User: The target is the SGNH hydrolase-type esterase domain-containing protein from Peptoniphilus.

Target sequence: MGKIVVNIVGDSIVNGNSFSKIESDKILFNNFGVNGEMSSNVLYRIDSLLDCDLLVLFYGLNDFLNGMSVDYVVENTEKILQKSKSKVLLCIPQMVNTKELRFIFNPEGINRKLEKLYDEYIKLNFNNFKILNFYYLLKEVELFDGIHPNEKTHEDMKKVFLEFLEVNYGFYK

Starting minibinder: SALAELEEEGAAASEGGFADPIYFLEAYRKGVEEGLLSEEERKRAYEIADRYFPKDARERLKRVMRRIEQ

Structure prediction before any mutation:
Amino acid sequence: MGKIVVNIVGDSIVNGNSFSKIESDKILFNNFGVNGEMSSNVLYRIDSLLDCDLLVLFYGLNDFLNGMSVDYVVENTEKILQKSKSKVLLCIPQMVNTKELRFIFNPEGINRKLEKLYDEYIKLNFNNFKILNFYYLLKEVELFDGIHPNEKTHEDMKKVFLEFLEVNYGFYK
Amino acid sequence: SALAELEEEGAAASEGGFADPIYFLEAYRKGVEEGLLSEEERKRAYEIADRYFPKDARERLKRVMRRIEQ
């Protein structure tokens, strides 16, 4: 009997403890995080990663930090949804800490884009996805540089992620 | 109140909107971990779960709720 296969694709946050080194007798978690990637980079390489029971997509912060629009992220995500024959879990990243990001142009705009990303994802006309909204679920985040979760926040994210899988898909660790 | 928040999250999830059982679960976790739910209120939380979620989802949700209490 083969394990449930979960492919997790995204940026440097995917490489953190929240999505890496998850031990399970029942689920094979494949981590495909690549530091610095935007939604367009994920789309470029996604074809070889589609063979799974659940495709988890975690991106958007690098897009917004590089000045891309919410529409840009949504359009790339639509293309991935069209390609996937498996269920897809669209993750909304946690908020950024605008006080620690004063050196970035319009850091408050990044959080507004994260809110809008959720608003646009719920409008998508596909039947193969669900949304895990870390921006909403993590009311308080600890970020070591205003963007990247520290160990505590990664543990909080991991807990939420695994609970989401159990409740929504029946996937038990 | 913590119990009122649970009622709100359950109702939102059941309306076929974009709310998800995970919001109910995280409200329960907060209530338990912060000591905001009495033993009687925890029992009421299970009744709320029964009211608003379909059988397979509520069984999985209750399993996680029990784990939170440990």
């Amino acid at each position: 009997m083969g394990k449930i296969v979960v492919n997790i694709v995204g940026d440097s946050i995917v490489n953190g403890n929240s999505f890496s080194k998850i031990e399970s007798d029942k689920i094979l978690f494949n981590n495909f995080g690549v530091n610095g990637e935007m939604s367009s980079n994920v789309l470029y390489r996604i074809d070889s990663l589609l063979d799974c029971d659940l495709l988890v997509l975690f991106y958007g912060l690098n897009d917004f930090l590089n000045g891309m629009s919410v529409d840009y992220v949504v359009e790339n995500t639509e293309k991935i949804l069209q390609k996937s024959k498996s269920k897809v879990l669209l993750c909304i990243p946690q908020m950024v800490n605008t006080k620690e990001l004063r050196f970035i142009f319009n850091p408050e705009g990044i959080n507004r884009k994260l809110e809008k990303l959720y608003d646009e994802y719920i409008k998508l006309n596909f039947n193969n996805f669900k949304i895990l909204n870390f921006y909403y679920l993590l009311k308080e985040v600890e970020l070591f540089d205003g963007i990247h979760p520290n160990e505590k926040t990664h543990e909080d994210m991991k807990k939420v992620f695994l609970e989401f899988l159990e409740v929504n898909y029946g996937f038990y660790k | 109140s913590a119990l009122a928040e649970l009622e709100e999250e359950g109702a939102a999830a059941s309306e076929g909107g974009f709310a998800d059982p995970i919001y109910f679960l995280e409200a329960y976790r907060k209530g338990v971990e912060e000591g905001l739910l009495s033993e009687e209120e925890r029992k009421r939380a299970y009744e709320i779960a029964d009211r608003y979620f379909p059988k397979d989802a509520r069984e999985r949700l209750k399993r996680v709720m029990r784990r939170i209490e440990q």

Expert: All structures and binding outcomes here are predictions, with no affinity measurements behind them.

User: Evaluate F18N, L25V, E40A and A57V together: better binder, worse binder, or equivalent?

Expert: A better binder, by prediction, so this becomes the baseline. Loop residue N18 keeps the contact F18 makes with target I122 and adds a backbone hydrogen bond to target Y118. V25 only grazes target E163, where L25 sits snugly. V25 and V57 both brush target V167, while position 40 stays off the interface. Binder R60 trades its hydrogen bond to target E166's backbone for packing. No single replacement can take the credit.

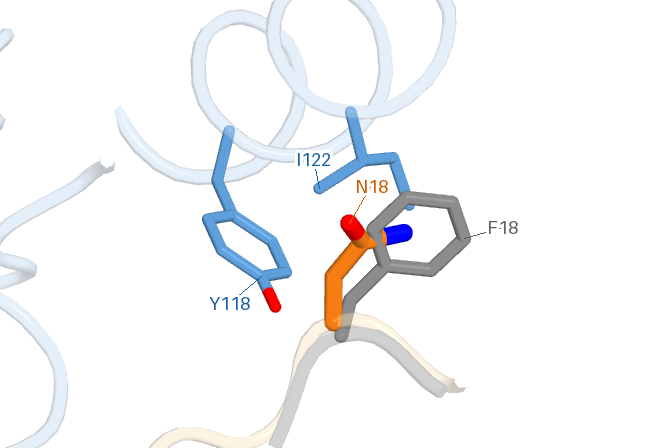
F18N beside target Y118 and I122, with the old side chain gray, the new one orange and target residues blue. Throughout, dashed lines are the polar contacts of just the one model drawn; the text counts only contacts that most of the models share.

User: Do D20E, E26L, R60Y and V64E help or hurt?

Expert: They are predicted to hurt badly, leaving no reliable bound structure, so the baseline stands. In the baseline, loop residue D20 hydrogen-bonds to target N168, and R60, in helix 4, to the backbone of target V167. Changing their reach may break both bonds. V64E also puts a negative charge where valine meets the acidic target residues E163 and E166.

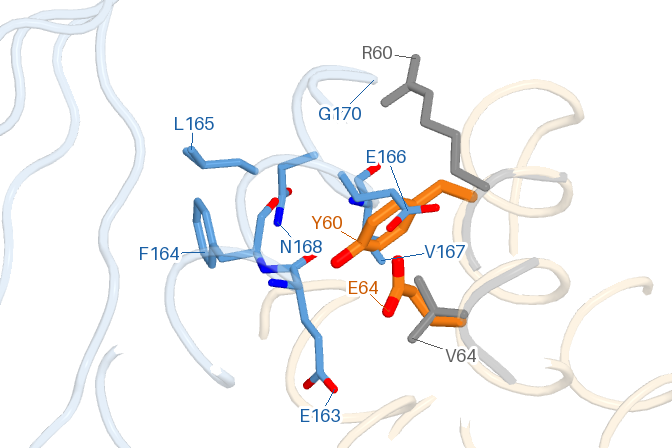
R60Y and V64E overlaid on the baseline pose, near target E163, E166 and V167.

User: Is the combination A19V, I22M, Y23F and V64Q neutral for binding?

Expert: No, it is predicted to be very detrimental, and no trustworthy complex emerges. Position 19 has no lasting target contact, but I22 in helix 2 nestles against target L137, E163 and F164, and Y23 against target Y136 and L137. Even conservative replacements may spoil this largely hydrophobic fit, though the longer, polar Q64 could equally be responsible.

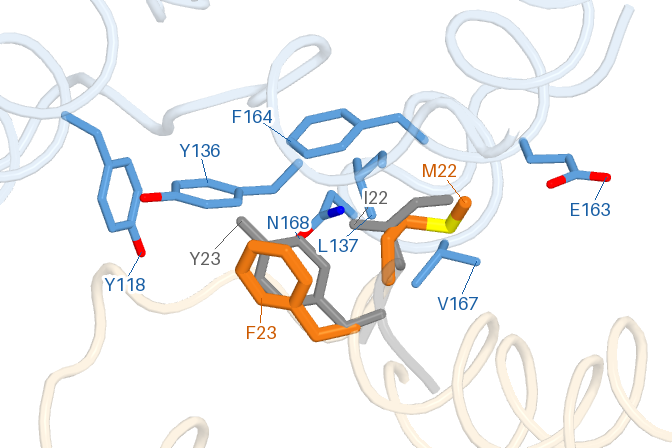
I22M and Y23F near target Y136, L137 and F164.

User: Do N18Y, D20V, R60L and V64T favour binding or disfavour it?

Expert: They strongly disfavour it in the prediction, with the binder's placement left uncertain. Valine and leucine side chains cannot make the hydrogen bonds that D20 and R60 form with target N168 and V167, a plausible cost. The effects of Y18 and T64 cannot be separated out.

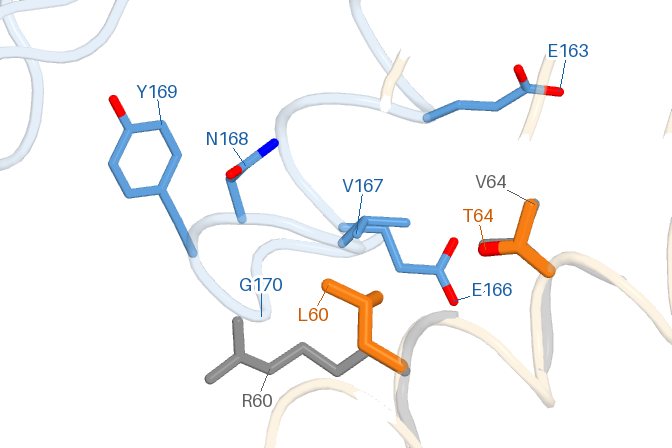
R60L and V64T overlaid on the baseline pose, near target E163, E166 and V167.

User: State how I22F, V25F, E33A and R60V alter the interaction.

Expert: The predicted interaction is greatly diminished, with no dependable docking. Position 33 is off the interface. Two new rings in helix 2 may crowd the target around E163, and V60 is probably too short to follow arginine across target E166, V167 and G170.

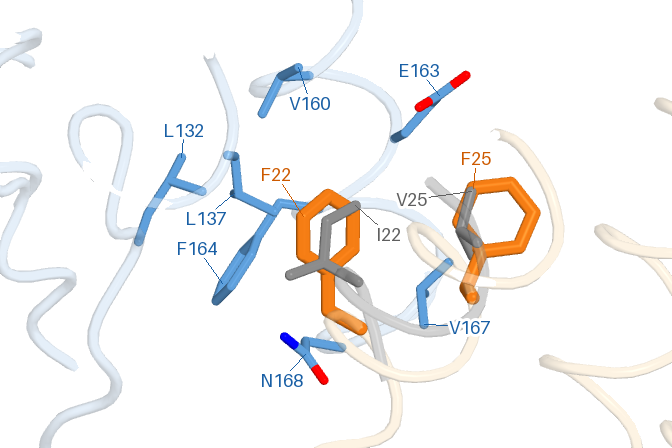
I22F and V25F near target L137, E163, F164 and V167.

User: How does a design with I22A, R60A, R63M and R67Y compare?

Expert: It is predicted to bind far worse and finds no convincing position. The alanines strip away most of two contacting side chains. Binder R63 and R67 both form salt bridges with target E166, which uncharged methionine and tyrosine cannot reproduce.

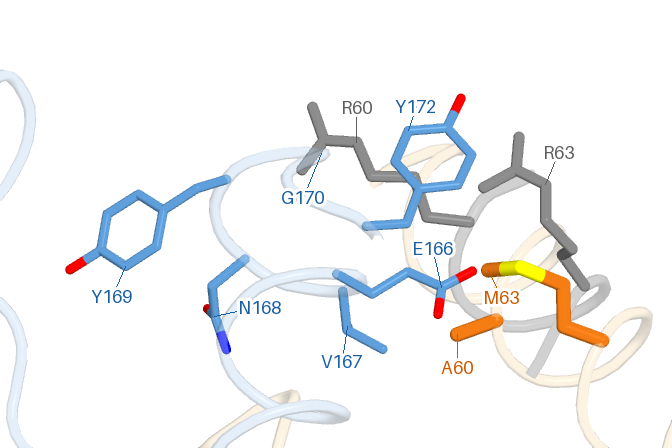
R60A and R63M overlaid on the baseline pose, near target E166, V167 and Y172.

User: Would D20G, E26K, R29H and R60M help or hurt?

Expert: They hurt greatly in the prediction, leaving the complex unresolved. K26 removes an acid near target E163, which looks attractive. But histidine is shorter than arginine and mostly uncharged, a poor stand-in for R29's salt bridge to target E163. The hydrogen-bonding side chains at 20 and 60 go too.

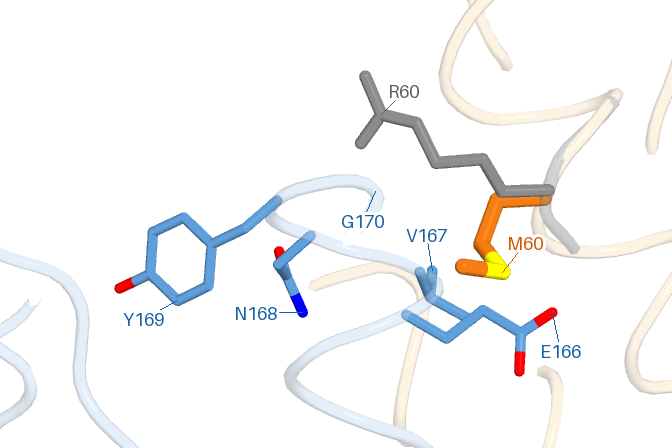
R60M overlaid on the baseline pose, near target E166, V167 and G170.

User: Are E9M, E26S and V64Y neutral together?

Expert: No, they are predicted to be highly detrimental, with no clear binding mode. Position 9 is off the interface, and S26 shortens a side chain touching target L137. Tyrosine may be too bulky for V64's place against target E163 and E166, though this round cannot establish that.

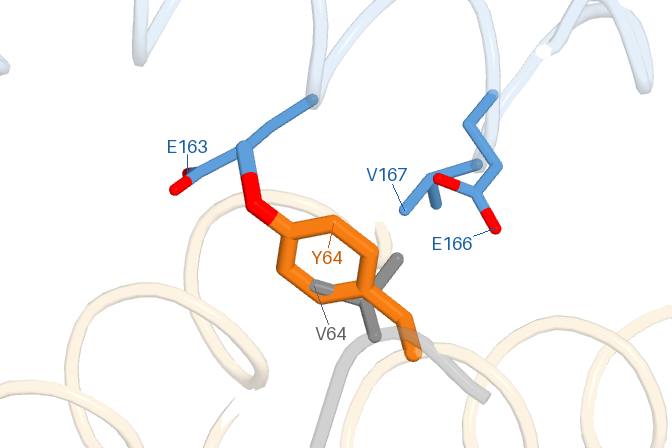
V64Y near target E163, E166 and V167.

User: Is binding favoured or disfavoured by N18R, I22F, E26K and V57A?

Expert: Heavily disfavoured, according to the prediction, and the placement is unreliable even with R60 intact. F22 may fit poorly where isoleucine meets target L137 and F164. However, the contacts of binder N18, E26 and V57 with target I122, L137 and V167 are also at stake.

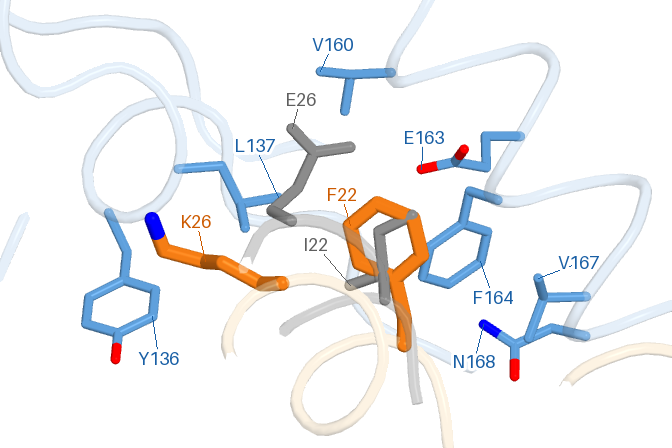
I22F and E26K near target L137, E163 and F164.

User: What do E5R, K43E and R44E do to the interaction?

Expert: They leave the predicted interaction about the same, and are not kept. These charge reversals lie in helices 1 and 3, with no lasting target contact before or after.

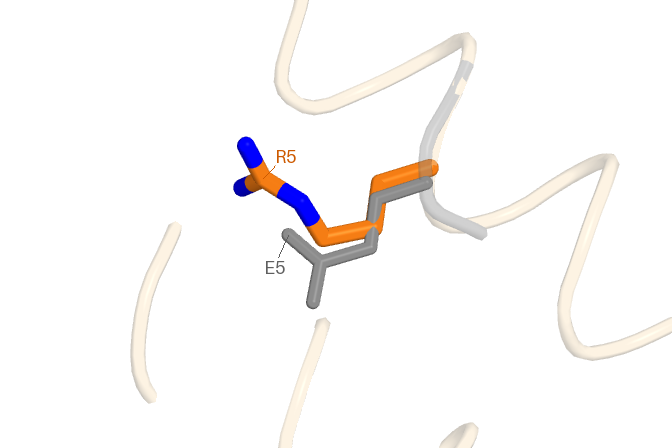
E5R, with no target residue close enough to be drawn.

User: Evaluate I22Y, E26I, R60W and R63L: better, worse or equivalent?

Expert: A worse binder is predicted, in a different pose. Y22 leaves target E163 and F164 and hydrogen-bonds to the backbones of target Y118, I131 and N133. W60 moves onto the patch I22 occupies in the baseline, and I26 shifts from target L137 to Y136. L63 loses the salt bridge to target E166. The new contacts apparently fail to repay those lost, so the baseline stays.

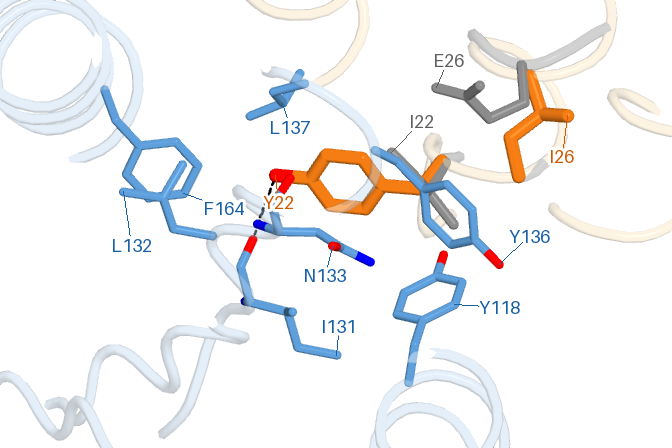
I22Y and E26I, with the old binder overlaid on the new pose, near target Y118, I131, N133 and Y136.

User: Do A11R, E26S and R44E help or hurt?

Expert: They help greatly in the prediction, and this becomes the baseline. Positions 11 and 44 make no lasting target contact. E26 rests on target L137 but holds its negative charge near target E163. S26 only skims L137 and lacks that charge, so relief of repulsion is a likely explanation, though E26S is not isolated. The earlier setbacks on removing this acid all include other interface changes, and this result points to V64Y as the problem in the other S26 design.

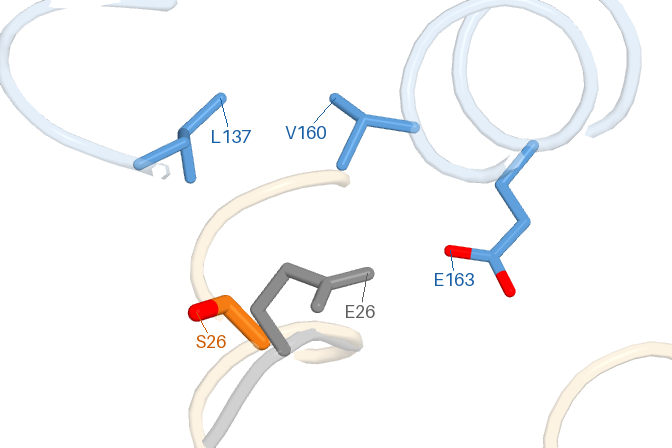
E26S near target L137, V160 and E163.

User: Is the set E7M, N18Q, Y23M and V64L neutral?

Expert: No, it is predicted to be very detrimental. Position 7 stays off the interface, and M23 retains tyrosine's partners, target Y136 and L137. Q18 moves from target I122 to F129, and L64 exchanges target E166 for V167. Binder R63 loses its salt bridge to target E166, and binder R29 its packing with target K159, despite some new contacts from binder P21 and R60. The larger leucine may nudge helix 4 out of place.

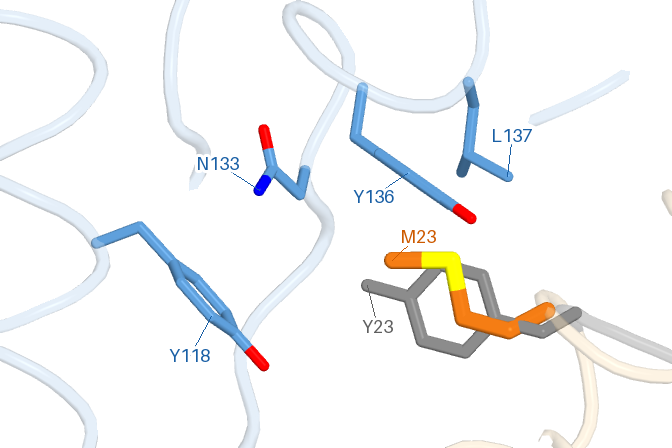
Y23M near target Y118, N133, Y136 and L137.

User: Do I22F, R58K and R60I favour binding or disfavour it?

Expert: They are predicted to disfavour it sharply, giving no credible complex. Position 58 is off the interface, so suspicion falls on the ring at 22, beside target L137 and F164, or the loss of R60's hydrogen bond to target V167, or both.

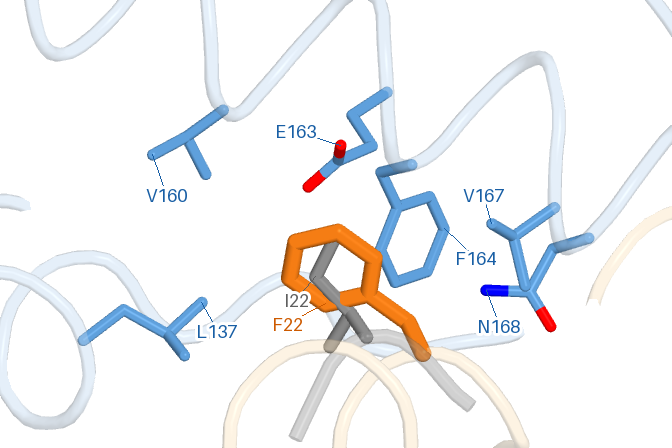
I22F near target L137, E163 and F164.

User: State how P21L, Y23I, V57Y and R60F alter the interaction.

Expert: It is much diminished in the prediction, and the docking is doubtful. Binder P21, V57 and R60 all border target V167, so these replacements may crowd one small area. I23 also gives up the ring lying against target Y136 and L137.

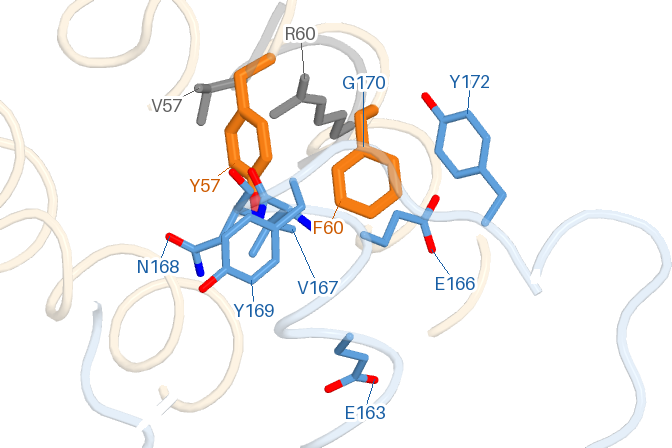
R60F and V57Y overlaid on the baseline pose, near target E166, V167 and G170.

User: With Y23L, R29A, R60P and V64A, is the binder better, worse or equivalent?

Expert: Far worse, by prediction, with no well-defined bound arrangement. A29 cannot form the salt bridge to target E163, L23 and A64 offer less surface for packing, and proline at 60 removes arginine's reach and may distort helix 4.

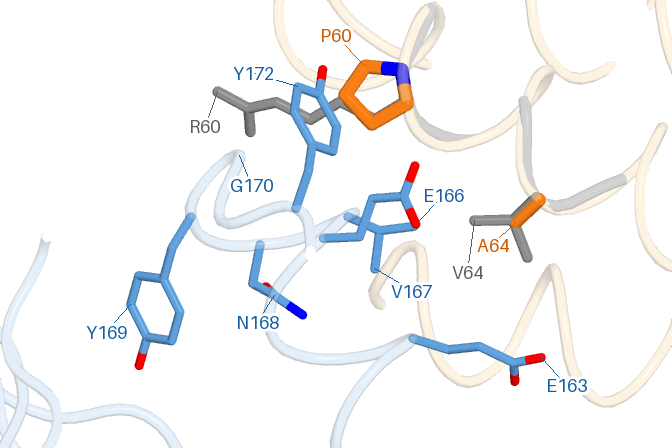
R60P and V64A overlaid on the baseline pose, near target E163, E166 and V167.

User: Which design is best overall, and what does this target want?

Expert: The best carries A11R, F18N, L25V, E26S, E40A, R44E and A57V. It is predicted to bind far better than the start, with a confidently modelled interface.

Final sequence: SALAELEEEGRAASEGGNADPIYFVSAYRKGVEEGLLSEAERKEAYEIADRYFPKDVRERLKRVMRRIEQ

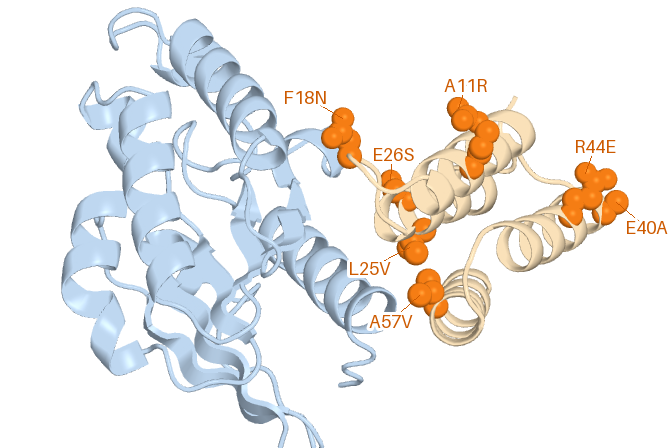
The final complex, with the target pale blue, the binder pale orange and side chains that differ from the start as orange spheres.

The predictions favour a hydrophobic centre with complementary charges around it. Binder I22 and Y23 cover the target's Y136, L137 and F164 patch, P21 and L61 meet target V167, and compact V64 fits against target E163 and E166. Binder R29 pairs with target E163, and R63 and R67 with target E166. Binder D20 and R60 supply hydrogen bonds to target N168 and V167, while N18 rests on target I122, its bond to Y118 absent from the final model.

They also favour a small, uncharged residue at 26 over an acid near target E163. Avoid added bulk at 22 or 64, and avoid removing the interface arginines. Every design replacing I22, R60 or V64 is predicted to bind worse, although each carries other replacements too, so the individual preferences remain inferences.